# Questions for an Antibody Facing Ribosomal Protein L18

The target is the 50S ribosomal protein L18 from Solanoideae: MVIPPPVRPDRVTKFLKPYVLRMHFTNKYVNAQVVHTPTATVAASASTQEKGLRLAMVESKENTRDVAAAAKIGKLLGERLQAKGVPAISVFFKREQRYHGKVKAVIDSVREAGIELV

The starting antibody, heavy chain then light chain: VH: EVQLVESGGGLVKPGGSLKLSCTASGFKFSRYFMSWVRQTPEKRLEWVAFIANNNDNKYYPDTVKGRFTISRDNAENTLYLQMSSLKSEDTAIYYCARESSRGLDYWGLGTTLTVSS VL: DIQMTQSPSSLSASLGGRVTITCKASQDIANYLAWYQHKPGKGPRLLIHYASKLQPGIPSRFSGSGSGRDYSFSISNLEPEDVATYYCLQHYDYESFGAGTKLELK

Every structure and outcome here is computed, not measured; these are model predictions, and experiments could show different effects on binding. Residues are numbered sequentially along each chain.

## The heavy-chain CDR-H2 loop and its surroundings

Take the starting antibody as the reference. If heavy-chain N53D, heavy-chain S101L and light-chain A30E were adopted together, would they be worth keeping for binding? No, predicted binding declines sharply with them, and the reference stands. In the reference, the side chain of heavy-chain Asn53 hydrogen-bonds to the backbone of the target's Val118. Heavy-chain Ser101, in CDR-H3, touches the target's Asp108 and Glu112 and hydrogen-bonds to Glu112, while light-chain Ala30 only grazes Val67. For the mutant, the model cannot settle on a placement for any of the three new residues. Perhaps greasy Leu101 suits the acidic pair poorly, but three mutations arrive together and none can be singled out.

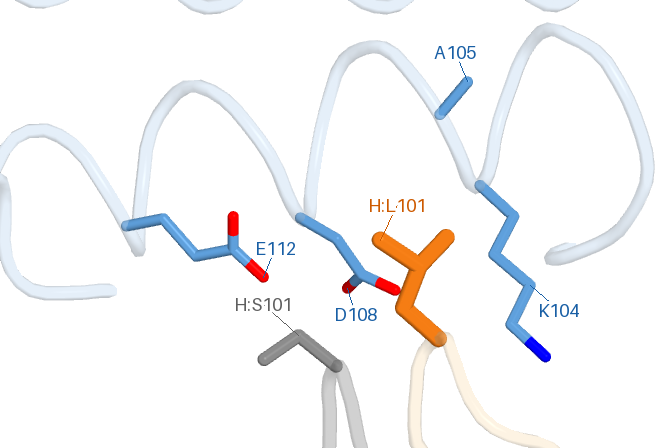
Heavy-chain S101L near the target's Lys104, Ala105, Asp108 and Glu112, with the old side chain in gray, the new one in orange and the target in blue. The close-ups each come from a single predicted structure, whose polar contacts are dashed; the description keeps to bonds found in a majority of the models.

Is binding impaired by heavy-chain N57F? Yes, and badly, according to the prediction, so the reference is unchanged. Asn57 sits in CDR-H2, resting against the target's Phe93. One might expect an aromatic residue to enjoy an aromatic neighbour, yet the model finds no dependable position for Phe57. A plausible reading is that the larger ring does not fit where the small amide did.

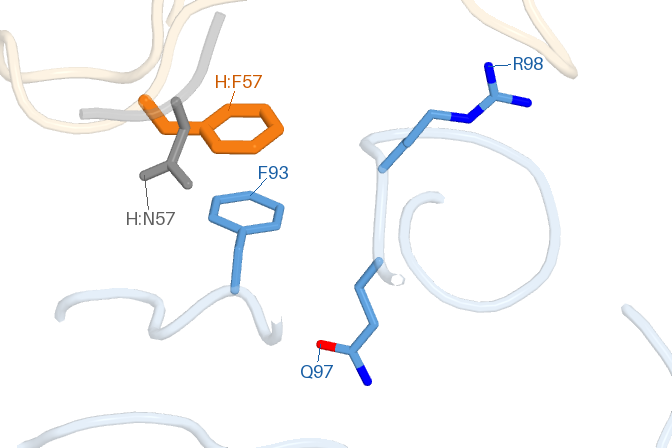
Heavy-chain N57F beside the target's Phe93, Gln97 and Arg98.

How is binding affected by heavy-chain N53T? Positively, in the model's estimate, and this single mutation becomes part of the reference. Thr53 keeps the side-chain hydrogen bond to the backbone of the target's Val118, and now also lies against Val118 itself. Threonine carries both a hydroxyl and a methyl group, so it can probably serve the polar and the greasy parts of this spot at once.

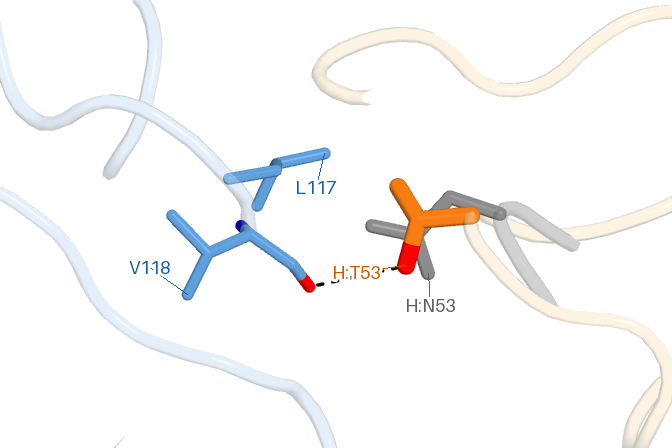
Heavy-chain N53T beside the target's Leu117 and Val118.

Would the heavy-chain N57Q mutant outcompete the reference, which now has Thr53? No, plausibly it would lose, and by a large predicted margin; the reference stays. Yet Gln57 touches the target's Phe93 just as Asn57 does, so the listed contacts do not explain the drop. Glutamine keeps the amide and adds only length, which hints that this position is sensitive to size.

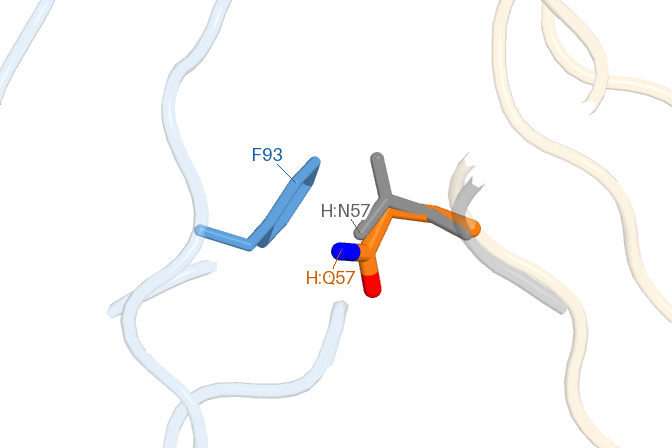
Heavy-chain N57Q beside the target's Phe93.

## Where CDR-H3 and the light chain meet the target

Is the pair heavy-chain S101Y and light-chain Y92F something to regret ordering, binding-wise? No, it is predicted to improve binding, and both mutations join the reference. Tyr101 gives up serine's hydrogen bond to the target's Glu112, but lies against Arg111 as well as Asp108 and Glu112. Light-chain Phe92, in CDR-L3, keeps everything Tyr92 had: contact with Val67 and Gly101, and a backbone-to-backbone hydrogen bond with Gly101. Elsewhere, light-chain Lys53 gains a salt bridge with Glu112, while heavy-chain Phe33 loses its contact with Ile107. The broader reach of Tyr101 may be what helps, though the pair is never separated.

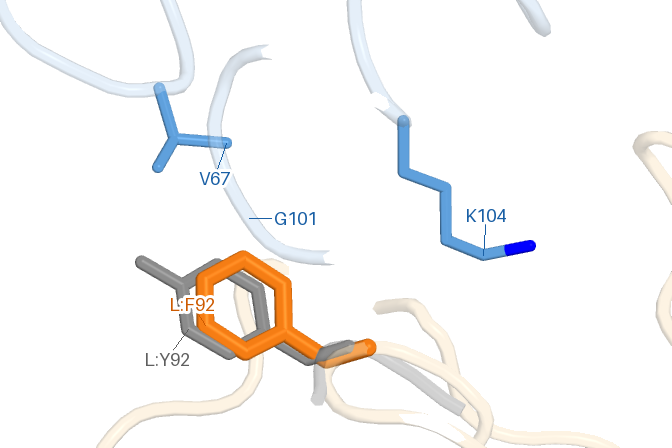
Light-chain Y92F near the target's Val67, Gly101 and Lys104.

Compare the heavy-chain N57Q mutant with this newer reference: which is predicted to bind the target more tightly? The reference does, so Asn57 remains. Again Gln57 keeps its neighbour's place against the target's Phe93. This time, however, two nearby contacts vanish: heavy-chain Arg31 with Leu117, and heavy-chain Phe33 with Phe93. The longer side chain may be disturbing its surroundings rather than failing at its own contact.

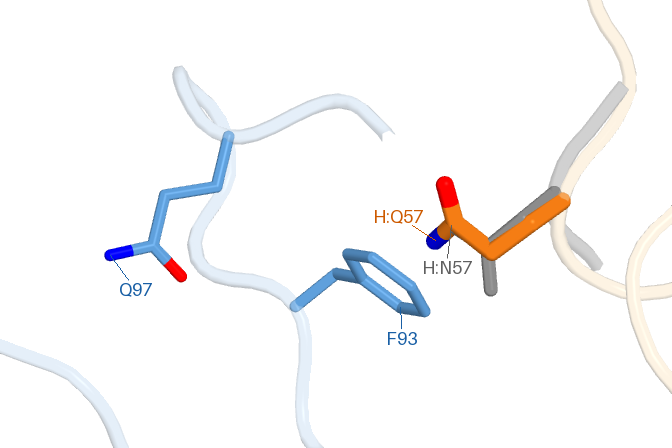
Heavy-chain N57Q near the target's Phe93 and Gln97.

If heavy-chain E99L, light-chain A30Y and light-chain S52D were adopted together, would they be worth keeping for binding? Yes, predicted binding improves with them, and all three enter the reference. Glu99, in CDR-H3, has only a marginal hold on the target's Tyr99 and Arg111; Leu99 settles firmly against Tyr99. In CDR-L1, Tyr30 now covers Val67, which Ala30 hardly reached. Residue 52, in CDR-L2, has no lasting contact before or after. Some contacts are lost, including the salt bridge from light-chain Lys53 to Glu112. The likeliest reason for the gain is added greasy and aromatic surface, but the three mutations share the credit.

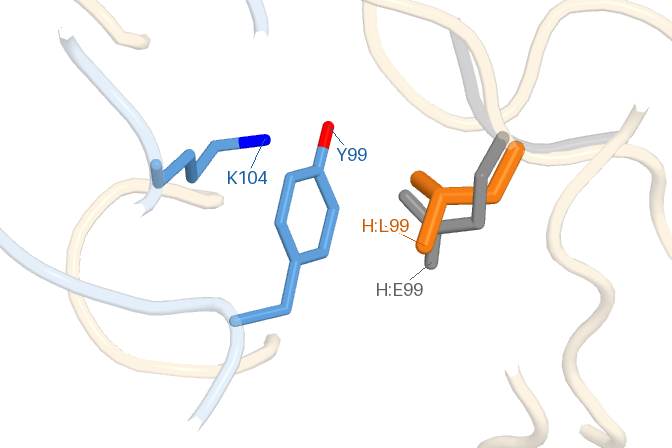
Heavy-chain E99L near the target's Tyr99 and Lys104.

Is binding impaired by heavy-chain F50P, heavy-chain S100G and light-chain D93T in combination? Yes, severely, the model predicts, and the reference holds. Phe50, in CDR-H2, lies against the target's Tyr99; Pro50 has no lasting contact. Light-chain Thr93 touches His100 but lacks the hydrogen bond that Asp93 makes there. Gly100, by contrast, gains a backbone hydrogen bond to Lys104, where Ser100 had only slight contact with Tyr99 and Arg111. Losing the aromatic ring at position 50 is a reasonable suspect, though not a proven one in a triple mutant.

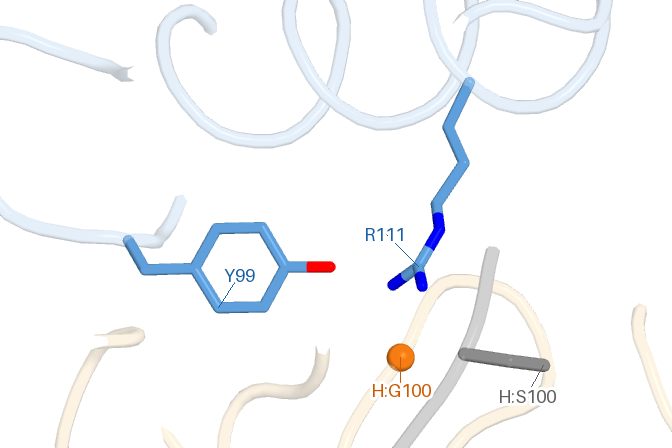
Heavy-chain S100G near the target's Tyr99 and Arg111.

## CDR-H2 and CDR-L1, at opposite sides of the interface

How is binding affected by heavy-chain N57D together with light-chain Y30G? Negatively, and strongly so in the prediction; neither mutation is kept. Asp57 still touches the target's Phe93, but Gly30 has no side chain with which to cover Val67, and that contact disappears. Heavy-chain Leu99 also lets go of Tyr99, while heavy-chain Lys28 gains a salt bridge with Glu116. The bare glycine probably costs something, yet a charge beside Phe93 could matter too, and the pair cannot say which dominates.

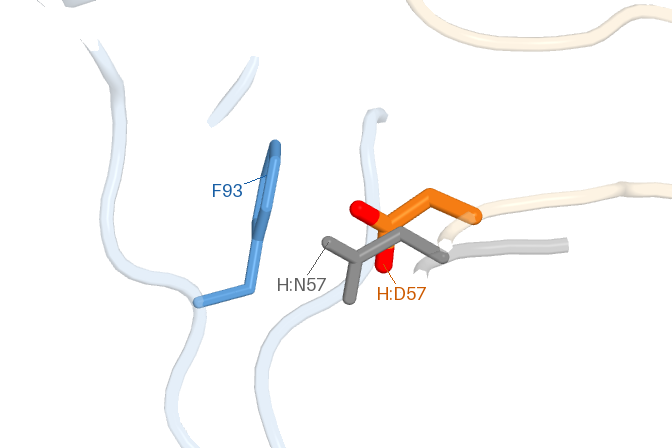
Heavy-chain N57D beside the target's Phe93.

Would a mutant with heavy-chain Y59R, light-chain Y30L and light-chain D93N outcompete the reference? No, plausibly it would lose heavily, and the reference stays put. Tyr59, in CDR-H2, rests against the target's Arg98. Arg59 does too, and its side chain hydrogen-bonds to the backbone of Gln97, but it brings one positive charge close to another. Leu30 still covers Val67, and Asn93 still hydrogen-bonds to His100. The charge clash at Arg98 is the most visible fault, though the other two mutations may contribute.

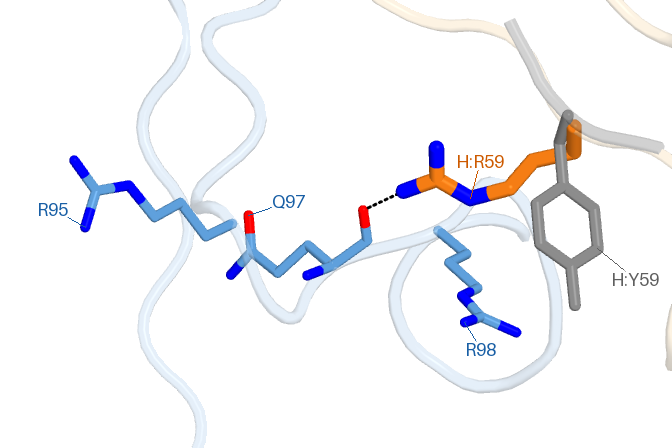
Heavy-chain Y59R near the target's Arg95, Gln97 and Arg98.

Is light-chain Y32N something to regret ordering, binding-wise? Probably; predicted binding gets worse, and Tyr32 stays in the reference. This CDR-L1 tyrosine lies against the target's Lys104. Asn32 exchanges that contact for a hydrogen bond to the same lysine, and light-chain Tyr94 loses its contact with His100. The new hydrogen bond apparently does not make up for the missing aromatic ring.

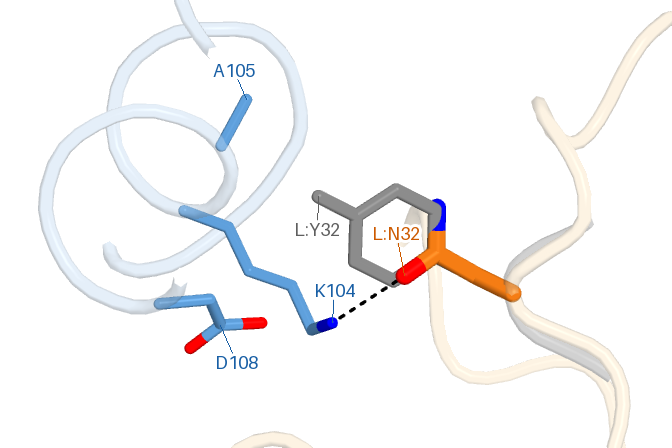
Light-chain Y32N near the target's Lys104, Ala105 and Asp108.

Compare the mutant carrying heavy-chain R31Y and light-chain Y30F with the reference: which is predicted to bind the target more tightly? Neither; they look about equal, and the reference is retained. Arg31, in CDR-H1, touches the target's Glu116 and Leu117 and forms a salt bridge with Glu116. Tyr31 gives up that bridge but touches Glu116 and Val118. Phe30 covers Val67 as Tyr30 does. Other contacts shift both ways: heavy-chain Tyr59 gains Tyr99, while heavy-chain Leu99 loses it. These exchanges may roughly cancel.

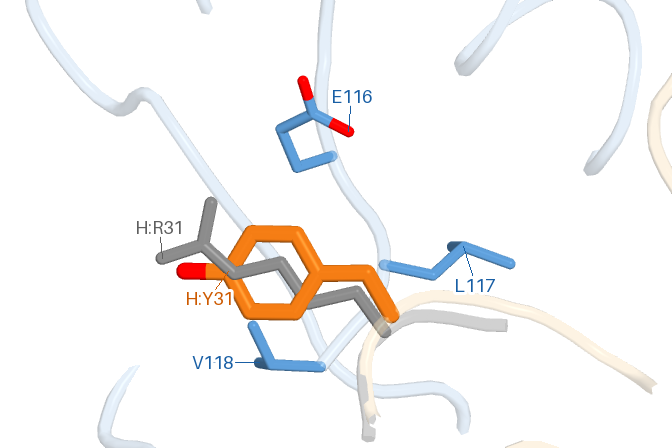
Heavy-chain R31Y near the target's Glu116, Leu117 and Val118.

## Charged and aromatic neighbours across both chains

If heavy-chain Y59D were adopted, would it be worth keeping for binding? Not especially; predicted binding barely changes, and Tyr59 stays. Asp59 keeps contact with the target's Arg98 and adds a salt bridge to it. Opposite charge clearly suits arginine, but tyrosine's larger surface may be worth about as much.

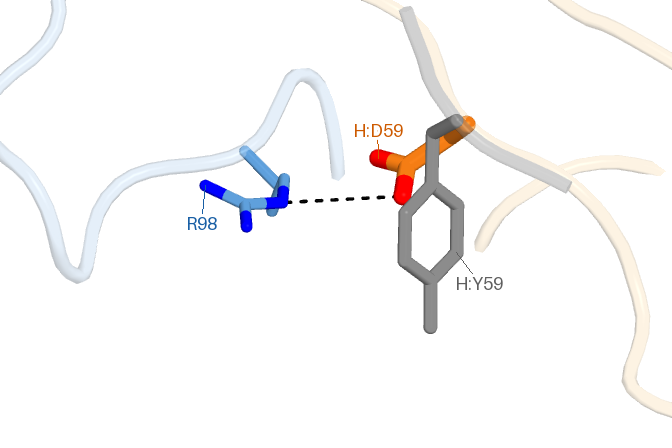
Heavy-chain Y59D beside the target's Arg98.

Is binding impaired by heavy-chain Y32R, heavy-chain S100Q and light-chain Y32G together? Yes, very much so in the model, and the reference is untouched. Heavy-chain Tyr32 and Ser100 make only light contact with the target, the first near Arg111, the second near Tyr99 and Arg111. Light-chain Tyr32 has the firmer role, against Lys104. None of the three replacements can be placed reliably. Arginine near Arg111 and glycine in place of a working tyrosine both look unpromising, but their shares are unknown.

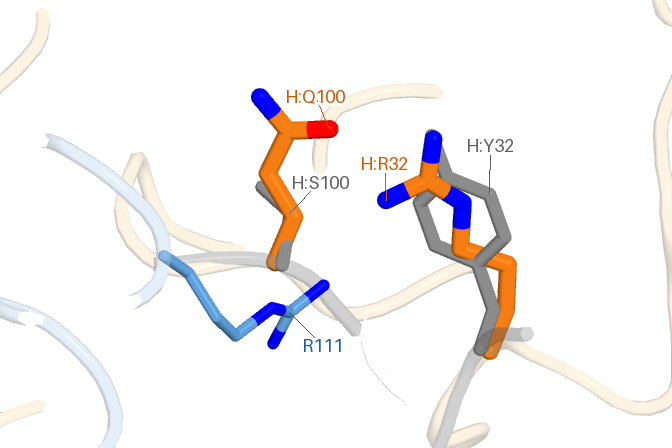
Heavy-chain S100Q and Y32R near the target's Arg111.

How is binding affected by light-chain Y32F? Negatively, according to the prediction, so Tyr32 survives again. The puzzle is that Phe32 still lies against the target's Lys104 and even adds Ala105. The contacts alone do not account for the loss; the missing hydroxyl, the only chemical difference, may matter beside a charged lysine.

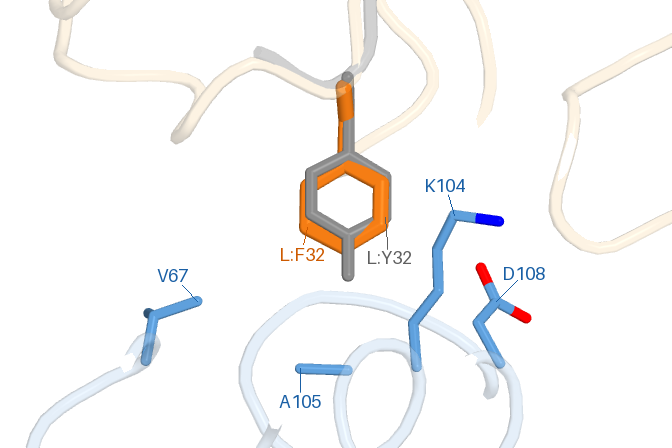
Light-chain Y32F near the target's Val67, Lys104, Ala105 and Asp108.

Would the mutant with heavy-chain Y59E and light-chain Y94N outcompete the reference? No, plausibly it would lose, and neither mutation is kept. Glu59 touches the target's Arg98 and forms a salt bridge with it. Light-chain Tyr94, in CDR-L3, rests against His100, whereas Asn94 has only faint contact with Arg98 and His100. Light-chain Asp93 gains a salt bridge with Arg98, yet the prediction still falls. The lost aromatic surface at position 94 may outweigh the added charge pairing.

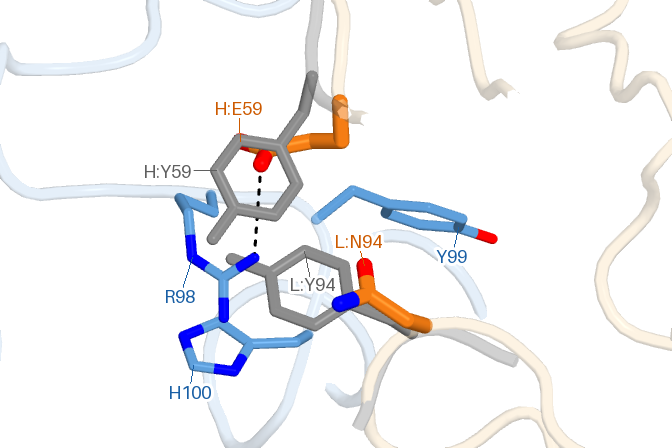
Heavy-chain Y59E and light-chain Y94N near the target's Arg98, Tyr99 and His100.

Is heavy-chain Y101R with light-chain Y94N something to regret ordering, binding-wise? Probably; predicted binding gets worse, and the reference remains. Arg101 still touches the target's Asp108 and Glu112 but loses Arg111, perhaps because like charges repel. Asn94 now hydrogen-bonds to Arg98, in place of tyrosine's contact with His100. Light-chain His91 also loses its backbone hydrogen bond to Lys104. Which mutation costs more stays open.

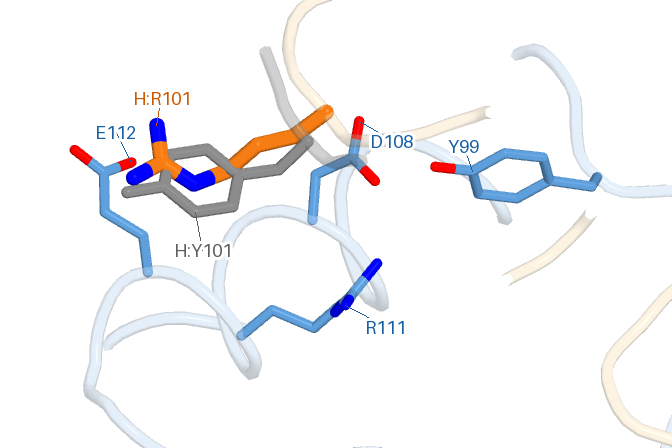
Heavy-chain Y101R near the target's Tyr99, Asp108, Arg111 and Glu112.

## What this target wants from a binder

The best design overall is the reference as it now stands, with heavy-chain N53T, E99L and S101Y and light-chain A30Y, S52D and Y92F. It is predicted to bind far better than the starting antibody: VH: EVQLVESGGGLVKPGGSLKLSCTASGFKFSRYFMSWVRQTPEKRLEWVAFIATNNDNKYYPDTVKGRFTISRDNAENTLYLQMSSLKSEDTAIYYCARLSYRGLDYWGLGTTLTVSS VL: DIQMTQSPSSLSASLGGRVTITCKASQDIYNYLAWYQHKPGKGPRLLIHYADKLQPGIPSRFSGSGSGRDYSFSISNLEPEDVATYYCLQHFDYESFGAGTKLELK

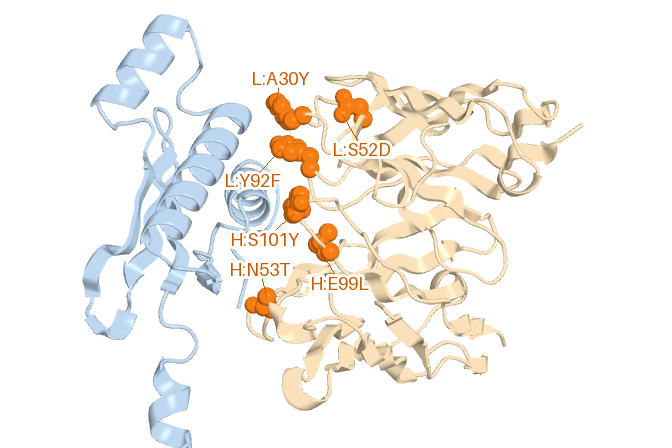
The whole final complex, with the target in pale blue, the binder in pale orange and the side chains that differ from the start as orange spheres.

In the heavy chain, the predictions favor a small residue with both polar and greasy character at position 53, where threonine meets Val118. They favor asparagine at 57: phenylalanine and glutamine each lose on their own, and aspartate loses in a pair. Near Arg98, position 59 accepts tyrosine or aspartate about equally, while arginine appears only in a much weaker combination. Tyrosine at 101 and leucine at 99 belong to improving combinations, which favor broad contact with Asp108, Arg111 and Glu112 and a greasy partner for Tyr99. Phe50 also serves Tyr99 and seems worth keeping.

In the light chain, Tyr32 has the clearest support, since both asparagine and phenylalanine do worse alone beside Lys104. An aromatic residue at 30 suits Val67, and keeping Tyr94 near His100 looks prudent.

What to avoid? Extra positive charge near Arg98 or Arg111, extra bulk at heavy-chain 57, and trust in any single new hydrogen bond or salt bridge to make up for lost aromatic surface.